A glutamate flanked by two glycines sits in a loop of the target, a bacterial SH3 domain-containing protein, and all three binding loops (CDRs) of the starting nanobody reach it. Every structure and binding outcome described here is a computational prediction, not a measurement.

Target sequence: MKLVVTERHLGEGIFPVFSAGSKVTELNPCKKYKNWTAGTIDGYPTYLPLDYLNKDILTRDYNPTELVASENSIVELLEVVYEWALVKNQDGSIGWLPFEILKSLDFT

Starting nanobody: QVQLVESGGGLVQAGGSLRLACIASGRAVRFYRMAWFRQAPGKEREFVAAISWITGRTYYGESVKGRFTISRDNAKNTVYLQMNRLKPEDTAVYFCAAIPPFFYRSLDEDFVEFWGQGTQVTVSS

This is the structural model for those sequences.
């Protein structure tokens, strides 16, 4: 599914891909986004969705890097996780965008 | 674990200036966004300013924009808050804070992982 980015997005931080089975330490549930937690993976502090966690073990490969995206750019939707979407841009880069800045591309 | 130590608070006349410092130490401190929050007596804690160690991007609360400047010194692991044209309404305890990088522009206290002890700023009329 292709979507249009409705507002410029800049990310904070660049992360490696964390492997499934990695231990997550320093868990601290996010107060504002109840389905997210702060945690440290391989020494990198970040946030992760609770769906990706079983106790303190990462259940899938995870890269929390946010996509840098221009307004009106086109992205391919890969997954929706609560308030955020994992997307792929036209250069093949994969990253996170807030779902609220994404709109359906009208092809009619 | 990240530890944060604030300094530079004090008493100043309205219209004056102060410079706060926050010395950060600990594992992976350079991955955090660093922020200042403040709390006046009887009020909720409010966001003042933030800076990313990595990108150098800065963020300001509306009440301080144009008067306060946040900056960093990577060699000293120190973040500064230059406060100019101070008003009595700026009187508060100022806290240094560390926020994990994710949720771009999500800079409220609910995302803070580590807090400093706070430093008092008092602006007299």
């Amino acid at each position: 599914m292709k979507l249009v980015v409705t507002e410029r997005h800049l990310g904070e931080g660049i992360f490696p891909v964390f492997s499934a089975g990695s231990k997550v330490t320093e868990l601290n549930p996010c107060k504002k986004y109840k389905n997210w937690t702060a945690g440290t993976i391989d020494g990198y502090p970040t946030y992760l969705p609770l769906d990706y966690l079983n106790k303190d073990i990462l259940t899938r490969d995870y890269n929390p890097t946010e996509l840098v995206a221009s307004e009106n750019s086109i992205v391919e939707l890969l997954e929706v996780v609560y308030e955020w979407a994992l997307v792929k841009n036209q250069d093949g880069s994969i990253g996170w965008l807030p779902f609220e800045i994404l709109k359906s591309l009208d092809f009619t | 674990q990240v530890q944060l130590v604030e300094s530079g608070g004090g008493l100043v006349q309205a219209g004056g200036s102060l410079r706060l410092a926050c010395i950060a130490s600990g594992r992976a401190v350079r991955f955090y966004r660093m922020a200042w929050f403040r709390q006046a007596p009887g009020k909720e804690r409010e966001f003042v300013a933030a800076i990313s160690w990595i990108t150098g991007r800065t963020y300001y609360g509306e009440s301080v924009k144009g008067r306060f400047t946040i900056s960093r010194d990577n060699a000293k692991n120190t973040v500064y808050l230059q406060m100019n044209r101070l008003k009595p309404e700026d009187t508060a305890v100022y806290f240094c804070a560390a926020i994990p990088p994710f949720f771009y522009r999500s800079l409220d206290e609910d995302f803070v992982e580590f807090w400093g002890q706070g430093t008092q700023v008092t602006v007299s009329s």

Numbering runs sequentially along each chain rather than by an antibody scheme, and the glutamate is target Glu12. The binder's CDR3 also lies against an aromatic patch that includes target Trp36, Tyr47, Trp84 and Trp96. Every swap is made in the binder, on the best design so far, and judged against that design.

## Trial 1: Position 104

Swapping tyrosine 104 to valine in CDR3 is predicted to be damaging. The tyrosine rests against target His9 and Leu10, and its backbone hydrogen-bonds to target Glu66. The valine variant cannot be placed reliably, so its contacts offer no explanation.

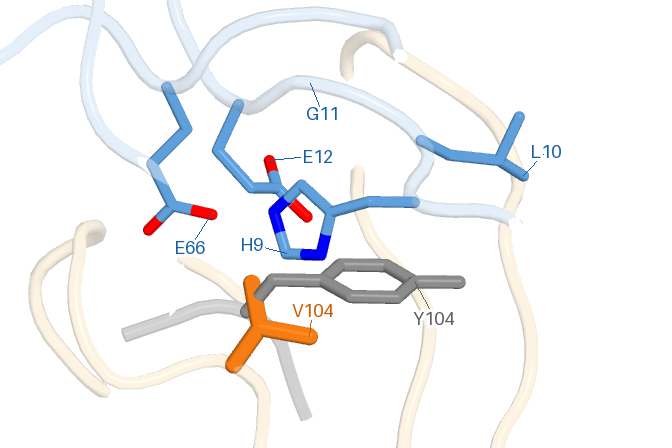
Tyrosine 104 to valine near target His9, Leu10 and Glu66, with the old side chain gray, the new one orange and target residues blue. Each close-up shows one of several predicted models, with close polar atoms joined by dashes; the text follows the consensus of the predictions, so the two can differ.

## Trial 2: Positions 52 and 101

With serine 52 to isoleucine in CDR2 and proline 101 to asparagine in CDR3, the modelled interaction gets weaker. The serine hydrogen-bonds to target Glu12, while the proline touches Glu12 and Phe15. The variant's binding geometry is uncertain, and neither swap can be blamed alone.

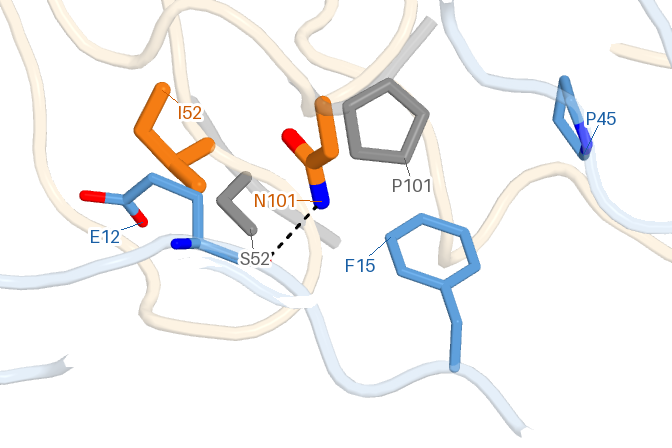
Serine 52 to isoleucine and proline 101 to asparagine, with target Glu12, Phe15 and Pro45.

## Trial 3: Position 57

Changing arginine 57 to threonine in CDR2 is predicted to destabilize the complex. The arginine lies against target Leu10 and hydrogen-bonds to the backbone of target Gly11. Threonine may be too short to reach either, though no dependable pose confirms this.

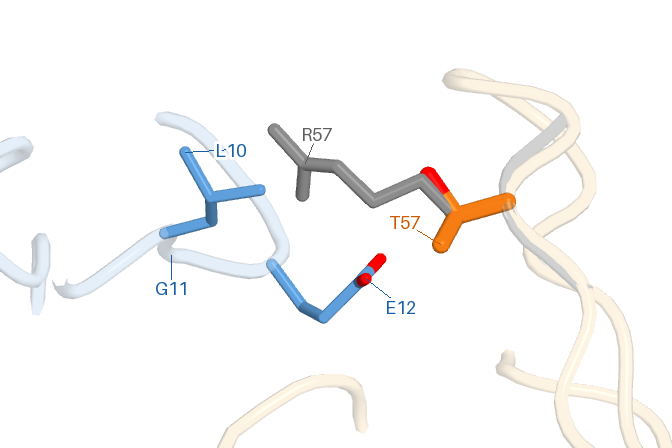
Arginine 57 to threonine, laid onto the earlier design's pose beside target Leu10, Gly11 and Glu12.

## Trial 4: Position 104

Tyrosine 104 to serine makes the modelled interaction much stronger, giving a new best design so far. Serine trades the ring's contacts with target His9 and Leu10 for one with Glu12. It keeps the backbone hydrogen bond to target Glu66 and adds another through its side chain. Binder Arg57 now bonds to the backbone of target Leu10, and binder Tyr59 leans on that leucine. Since valine is also fairly small, the likely advantage is a short side chain whose hydroxyl can reach the carboxylate.

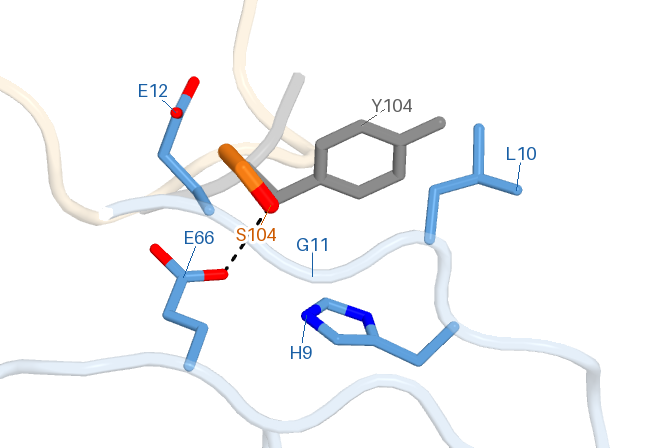
Tyrosine 104 to serine, with target His9, Leu10, Glu12 and Glu66.

## Trial 5: Position 102

Phenylalanine 102 to methionine in CDR3 is predicted to be severely damaging. The ring nestles among target Trp36, Tyr47, Pro64, Glu66, Trp84 and Trp96, whereas methionine reaches only Trp36 and Tyr47. Binder Pro101 also loses a backbone hydrogen bond to target Thr46. Hydrophobicity alone seems insufficient here, as a thin, flexible chain cannot fill the space of a broad ring.

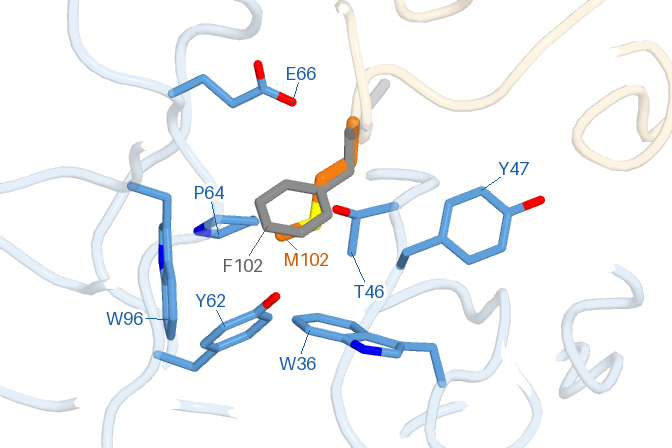
Phenylalanine 102 to methionine among target Trp36, Tyr47, Pro64, Glu66 and Trp96.

## Trial 6: Position 104

The modelled interaction gets much weaker on swapping serine 104 to tryptophan. This removes the hydroxyl that bonds to target Glu66, and the variant has no trustworthy pose. The bulky indole may also crowd a spot that serine fits.

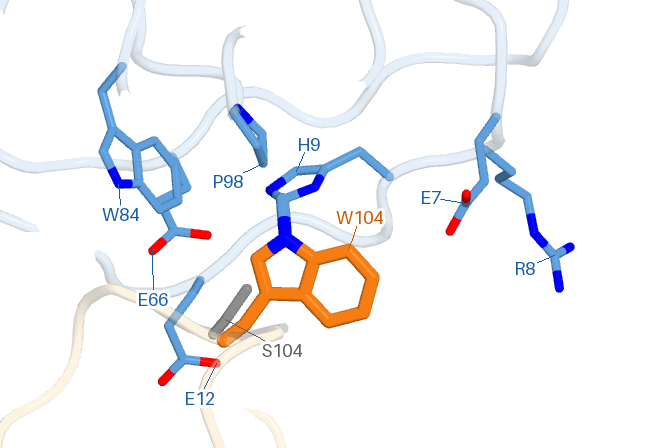
Serine 104 to tryptophan, with target His9, Glu12, Glu66 and Trp84.

## Trial 7: Position 59

Tyrosine 59 to histidine in CDR2 is predicted to be tolerated, without gain, so tyrosine stays. The smaller ring only grazes target Leu10, against which tyrosine rests, suggesting that this contact contributes little.

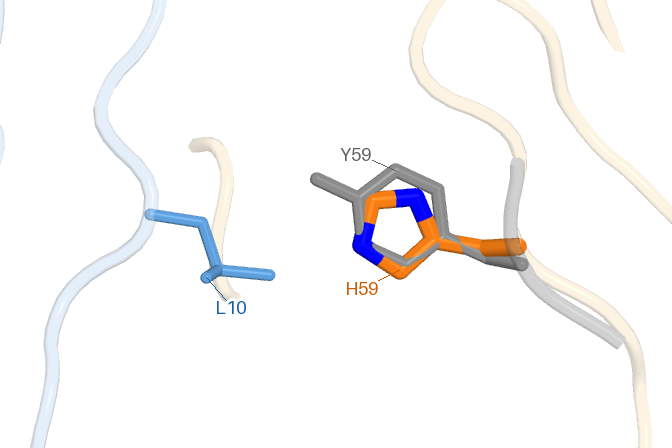
Tyrosine 59 to histidine beside target Leu10.

## Trial 8: Position 111

Swapping phenylalanine 111 to leucine in CDR3 is predicted to be advantageous, and it is carried forward. Leucine lets go of target Cys30 but still meets Lys32, Tyr33 and Tyr47, keeping the backbone hydrogen bond to Tyr47. A ring appears unnecessary here.

Elsewhere, binder Thr55 gains contact with target Glu12, binder Arg33 loses a salt bridge to it, and binder Arg57 moves its hydrogen bond from the backbone of target Leu10 to that of Gly11. These mixed changes do not clearly explain the gain.

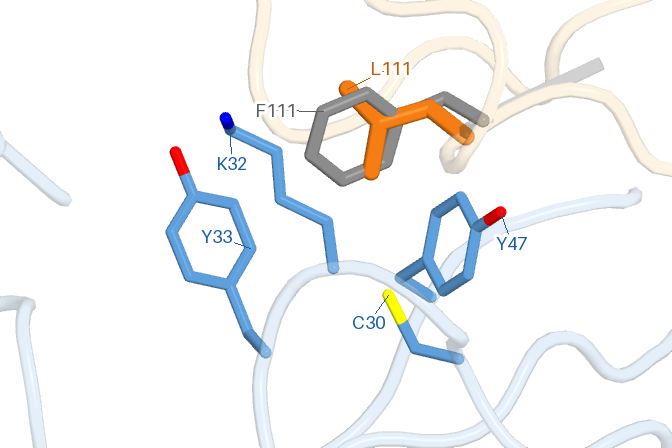
Phenylalanine 111 to leucine, with target Cys30, Lys32, Tyr33 and Tyr47.

## Trial 9: Positions 31 and 52

Together, phenylalanine 31 to asparagine in CDR1 and serine 52 to glycine are predicted to stabilize the complex, and both are kept. Each new residue touches less: asparagine retains target Pro45 but leaves Tyr44, and glycine gives up the hydrogen bond to target Glu12.

However, binder Arg27 gains a salt bridge to target Glu26 and a hydrogen bond to Thr40, and the backbone of binder Trp53 now bonds to target Glu12. Smaller residues may let the loops settle differently, but the credit belongs to the pair.

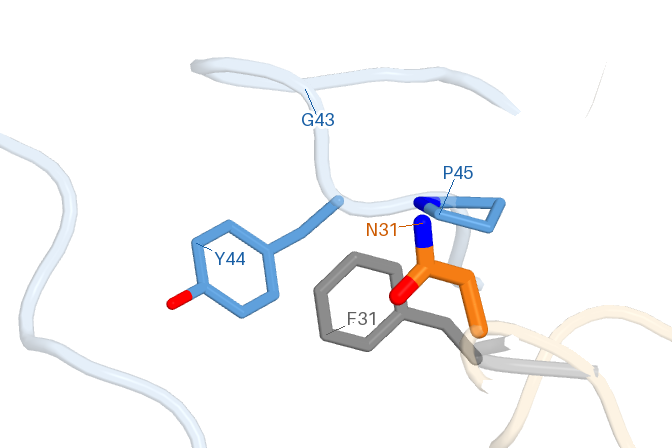
Phenylalanine 31 to asparagine, with target Gly43, Tyr44 and Pro45.

## Trial 10: Positions 33 and 101

Combining arginine 33 to isoleucine in CDR1 with proline 101 to glycine is predicted to destabilize the complex greatly. Isoleucine still touches target Glu12 but cannot form the salt bridge that arginine makes in the best design so far. Glycine only brushes target Phe15 and Pro45 and loses proline's backbone hydrogen bond to Thr46. Binder Arg57 picks up a salt bridge to target Glu12, apparently without compensating. Either swap or both could be responsible.

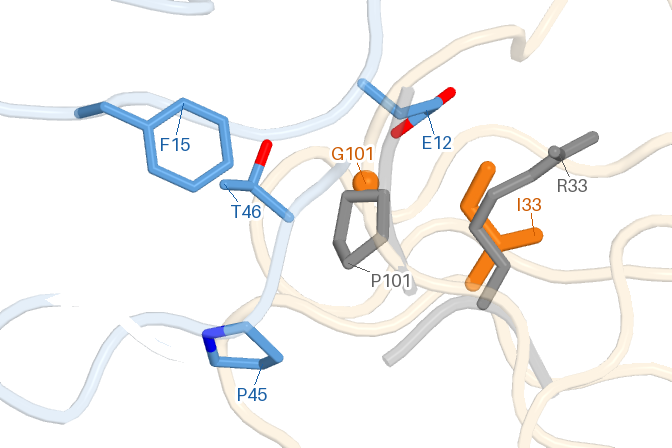
Arginine 33 to isoleucine and proline 101 to glycine, with target Glu12, Phe15, Pro45 and Thr46.

## Trial 11: Position 53

Tryptophan 53 to arginine in CDR2 leaves the modelled interaction about the same and is not adopted. Tryptophan covers target Glu12 through Phe15, plus Tyr44. Arginine covers less but hydrogen-bonds to the backbones of target Glu12 and Ile14, while binder Ile54 and Thr55 lose their backbone bonds to Glu12. The gains and losses plausibly cancel.

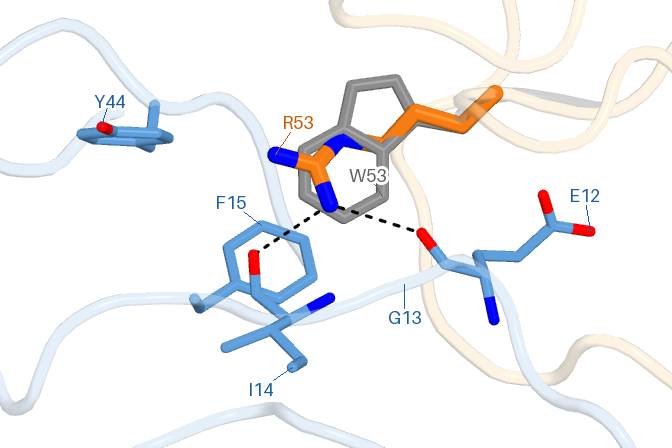
Tryptophan 53 to arginine, with target Glu12, Ile14, Phe15 and Tyr44.

## Trial 12: Positions 53 and 110

Pairing tryptophan 53 to arginine with aspartate 110 to glutamate in CDR3 is predicted to be tolerated but no better, so neither is kept. Arginine again exchanges ring contacts for hydrogen bonds to the target backbone. Either acid at binder position 110 sits against target Lys31 and Lys32.

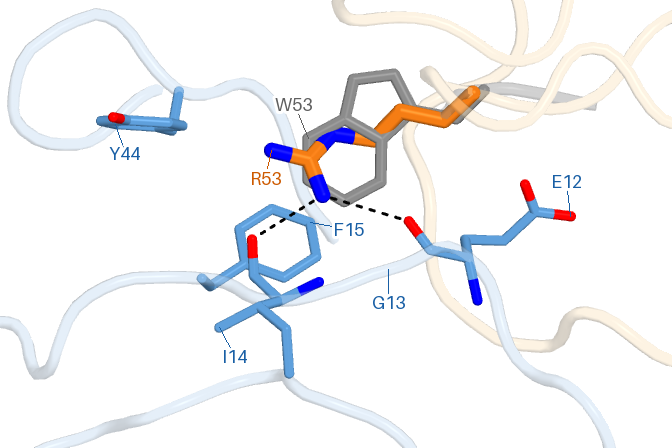
Tryptophan 53 to arginine beside target Glu12, Gly13, Ile14 and Phe15.

## Trial 13: Position 106

After swapping serine 106 to aspartate in CDR3, the modelled interaction is essentially unchanged, and serine stays. Serine hardly reaches target Lys32 and Tyr33, while aspartate forms a salt bridge to the first and a hydrogen bond to the second. Binder Leu111 loses its contact with that lysine, which, along with the cost of stripping water from charged groups, may offset the new bonds.

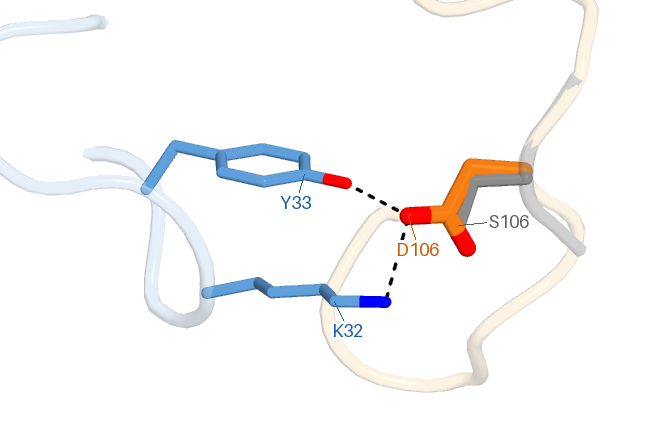
Serine 106 to aspartate, with target Lys32 and Tyr33.

## Trial 14: Position 101

On its own, proline 101 to glycine is predicted to be damaging. Glycine makes backbone hydrogen bonds with target Pro45 and Tyr47, but gives up proline's fit against Phe15 and Pro45 and its bond to Thr46. The proline ring probably both fills space and stiffens CDR3. The loss is milder than in trial 10, suggesting that removing binder Arg33 adds harm there.

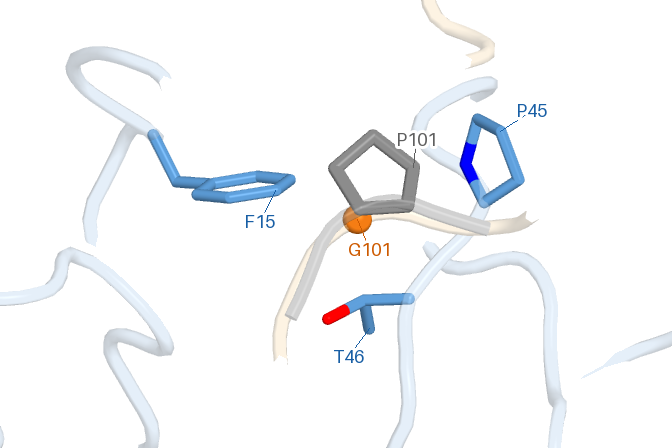
Proline 101 to glycine, with target Phe15, Pro45 and Thr46.

## Trial 15: Position 101

Proline 101 to glutamine makes the modelled interaction weaker. Glutamine keeps the contact with target Phe15 and the bond to Thr46, and adds backbone bonds with Pro45 and Tyr47. Yet, as with glycine, hydrogen bonds vanish between binder Arg27 and target Thr40, and between binder Trp53 and target Glu12. Proline's constrained shape may help keep the other loops seated.

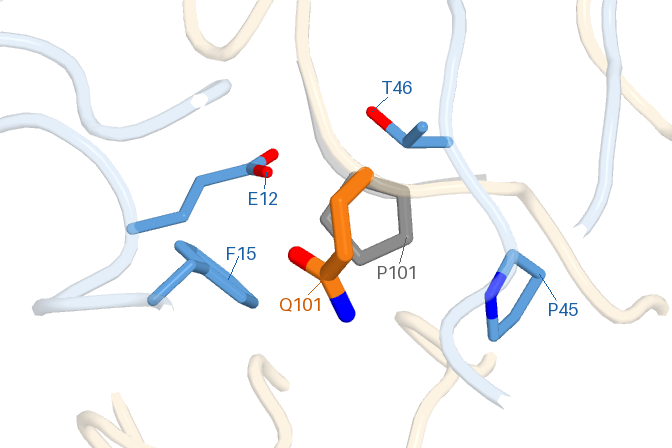
Proline 101 to glutamine, with target Glu12, Phe15, Pro45 and Thr46.

## Trial 16: Position 110

Aspartate 110 to glutamate alone is predicted to be neutral and is not carried forward. Both side chains lie against target Lys31 and Lys32, whose flexibility probably accommodates the extra length.

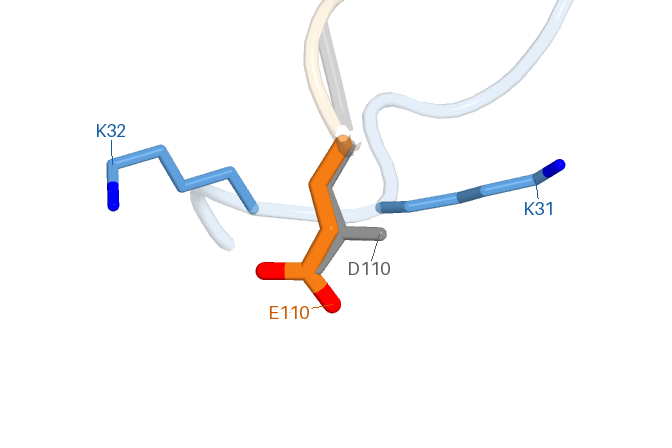
Aspartate 110 to glutamate beside target Lys31 and Lys32.

## Trial 17: Position 32

Changing tyrosine 32 to arginine in CDR1 is predicted to destabilize the complex. Arginine preserves the contact with target Pro45 and adds a salt bridge to Glu26. Meanwhile, binder Arg27 loses its bond to target Thr40, and binder Trp53 loses its hold on target Glu12. A second arginine drawn toward the same glutamate may disturb the surrounding fit.

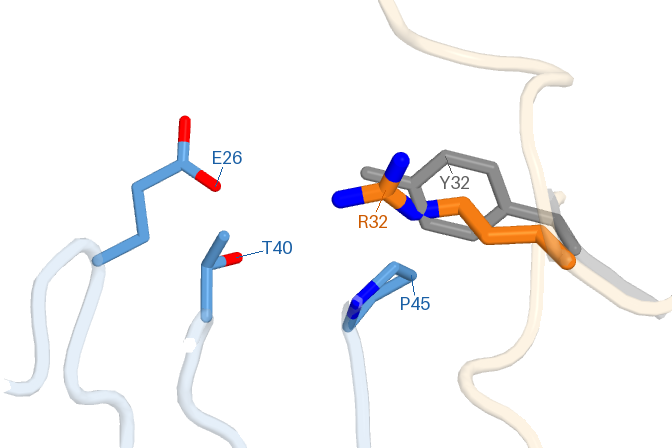
Tyrosine 32 to arginine, with target Glu26, Thr40 and Pro45.

## Trial 18: Position 52

With glycine 52 to glutamate, the modelled interaction gets weaker. Where glycine scarcely meets the target, glutamate hydrogen-bonds to the backbone of target Gly13 but brings a negative charge close to Glu12. Repulsion is a likely cause, and binder Arg27 also loses its links to target Glu26 and Thr40.

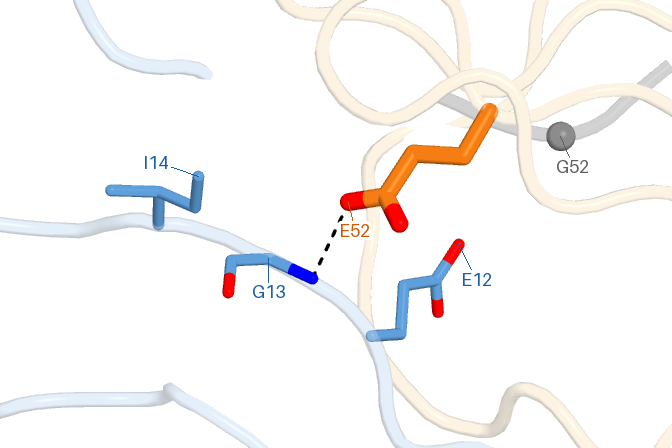
Glycine 52 to glutamate, with target Glu12, Gly13 and Ile14.

## Trial 19: Position 110

Swapping aspartate 110 to asparagine is predicted to be tolerated with no benefit, so aspartate remains. The neutral amide touches target Lys31 and Lys32 just as the acid does, implying that charge matters little at this position.

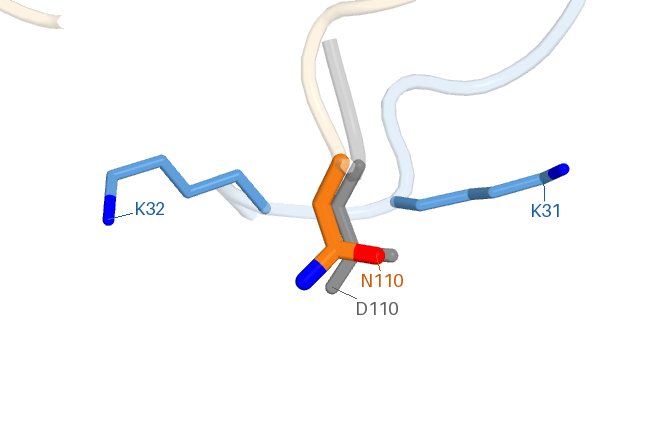
Aspartate 110 to asparagine beside target Lys31 and Lys32.

## What the target wants

The best design overall comes from trial 9. It carries phenylalanine 31 to asparagine, serine 52 to glycine, tyrosine 104 to serine and phenylalanine 111 to leucine. Its interface is predicted with confidence, and its modelled interaction is much stronger than that of the starting nanobody.

Final sequence: QVQLVESGGGLVQAGGSLRLACIASGRAVRNYRMAWFRQAPGKEREFVAAIGWITGRTYYGESVKGRFTISRDNAKNTVYLQMNRLKPEDTAVYFCAAIPPFFSRSLDEDLVEFWGQGTQVTVSS

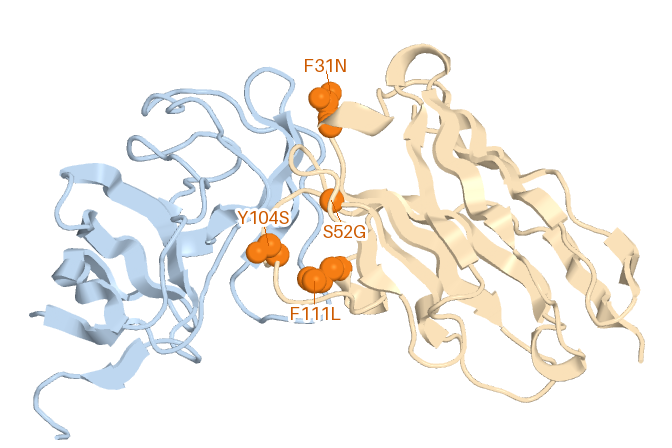
The whole final complex, with the target pale blue, the binder pale orange and side chains that differ from the start as orange spheres.

The predictions favor an interface built on the binder's CDR3: rigid Pro101 against target Phe15 and Pro45, the Phe102 ring in the target's aromatic patch, and small, polar Ser104 bonded to target Glu66. Leucine is preferred to phenylalanine at binder position 111. Binder Phe103 and Arg105 also make broad contact but remain untested.

Around target Glu12, they favor keeping binder Arg57 and probably Arg33, with Gly52 and Asn31 supported only as a pair. Binder positions 53, 59, 106 and 110 accept the swaps tried without gain.

They disfavor replacing binder Pro101, removing the ring at 102, valine or tryptophan at 104, arginine at 32 and a negative charge at 52. An added salt bridge is no assurance of stronger predicted binding, especially when existing contacts are lost along with it.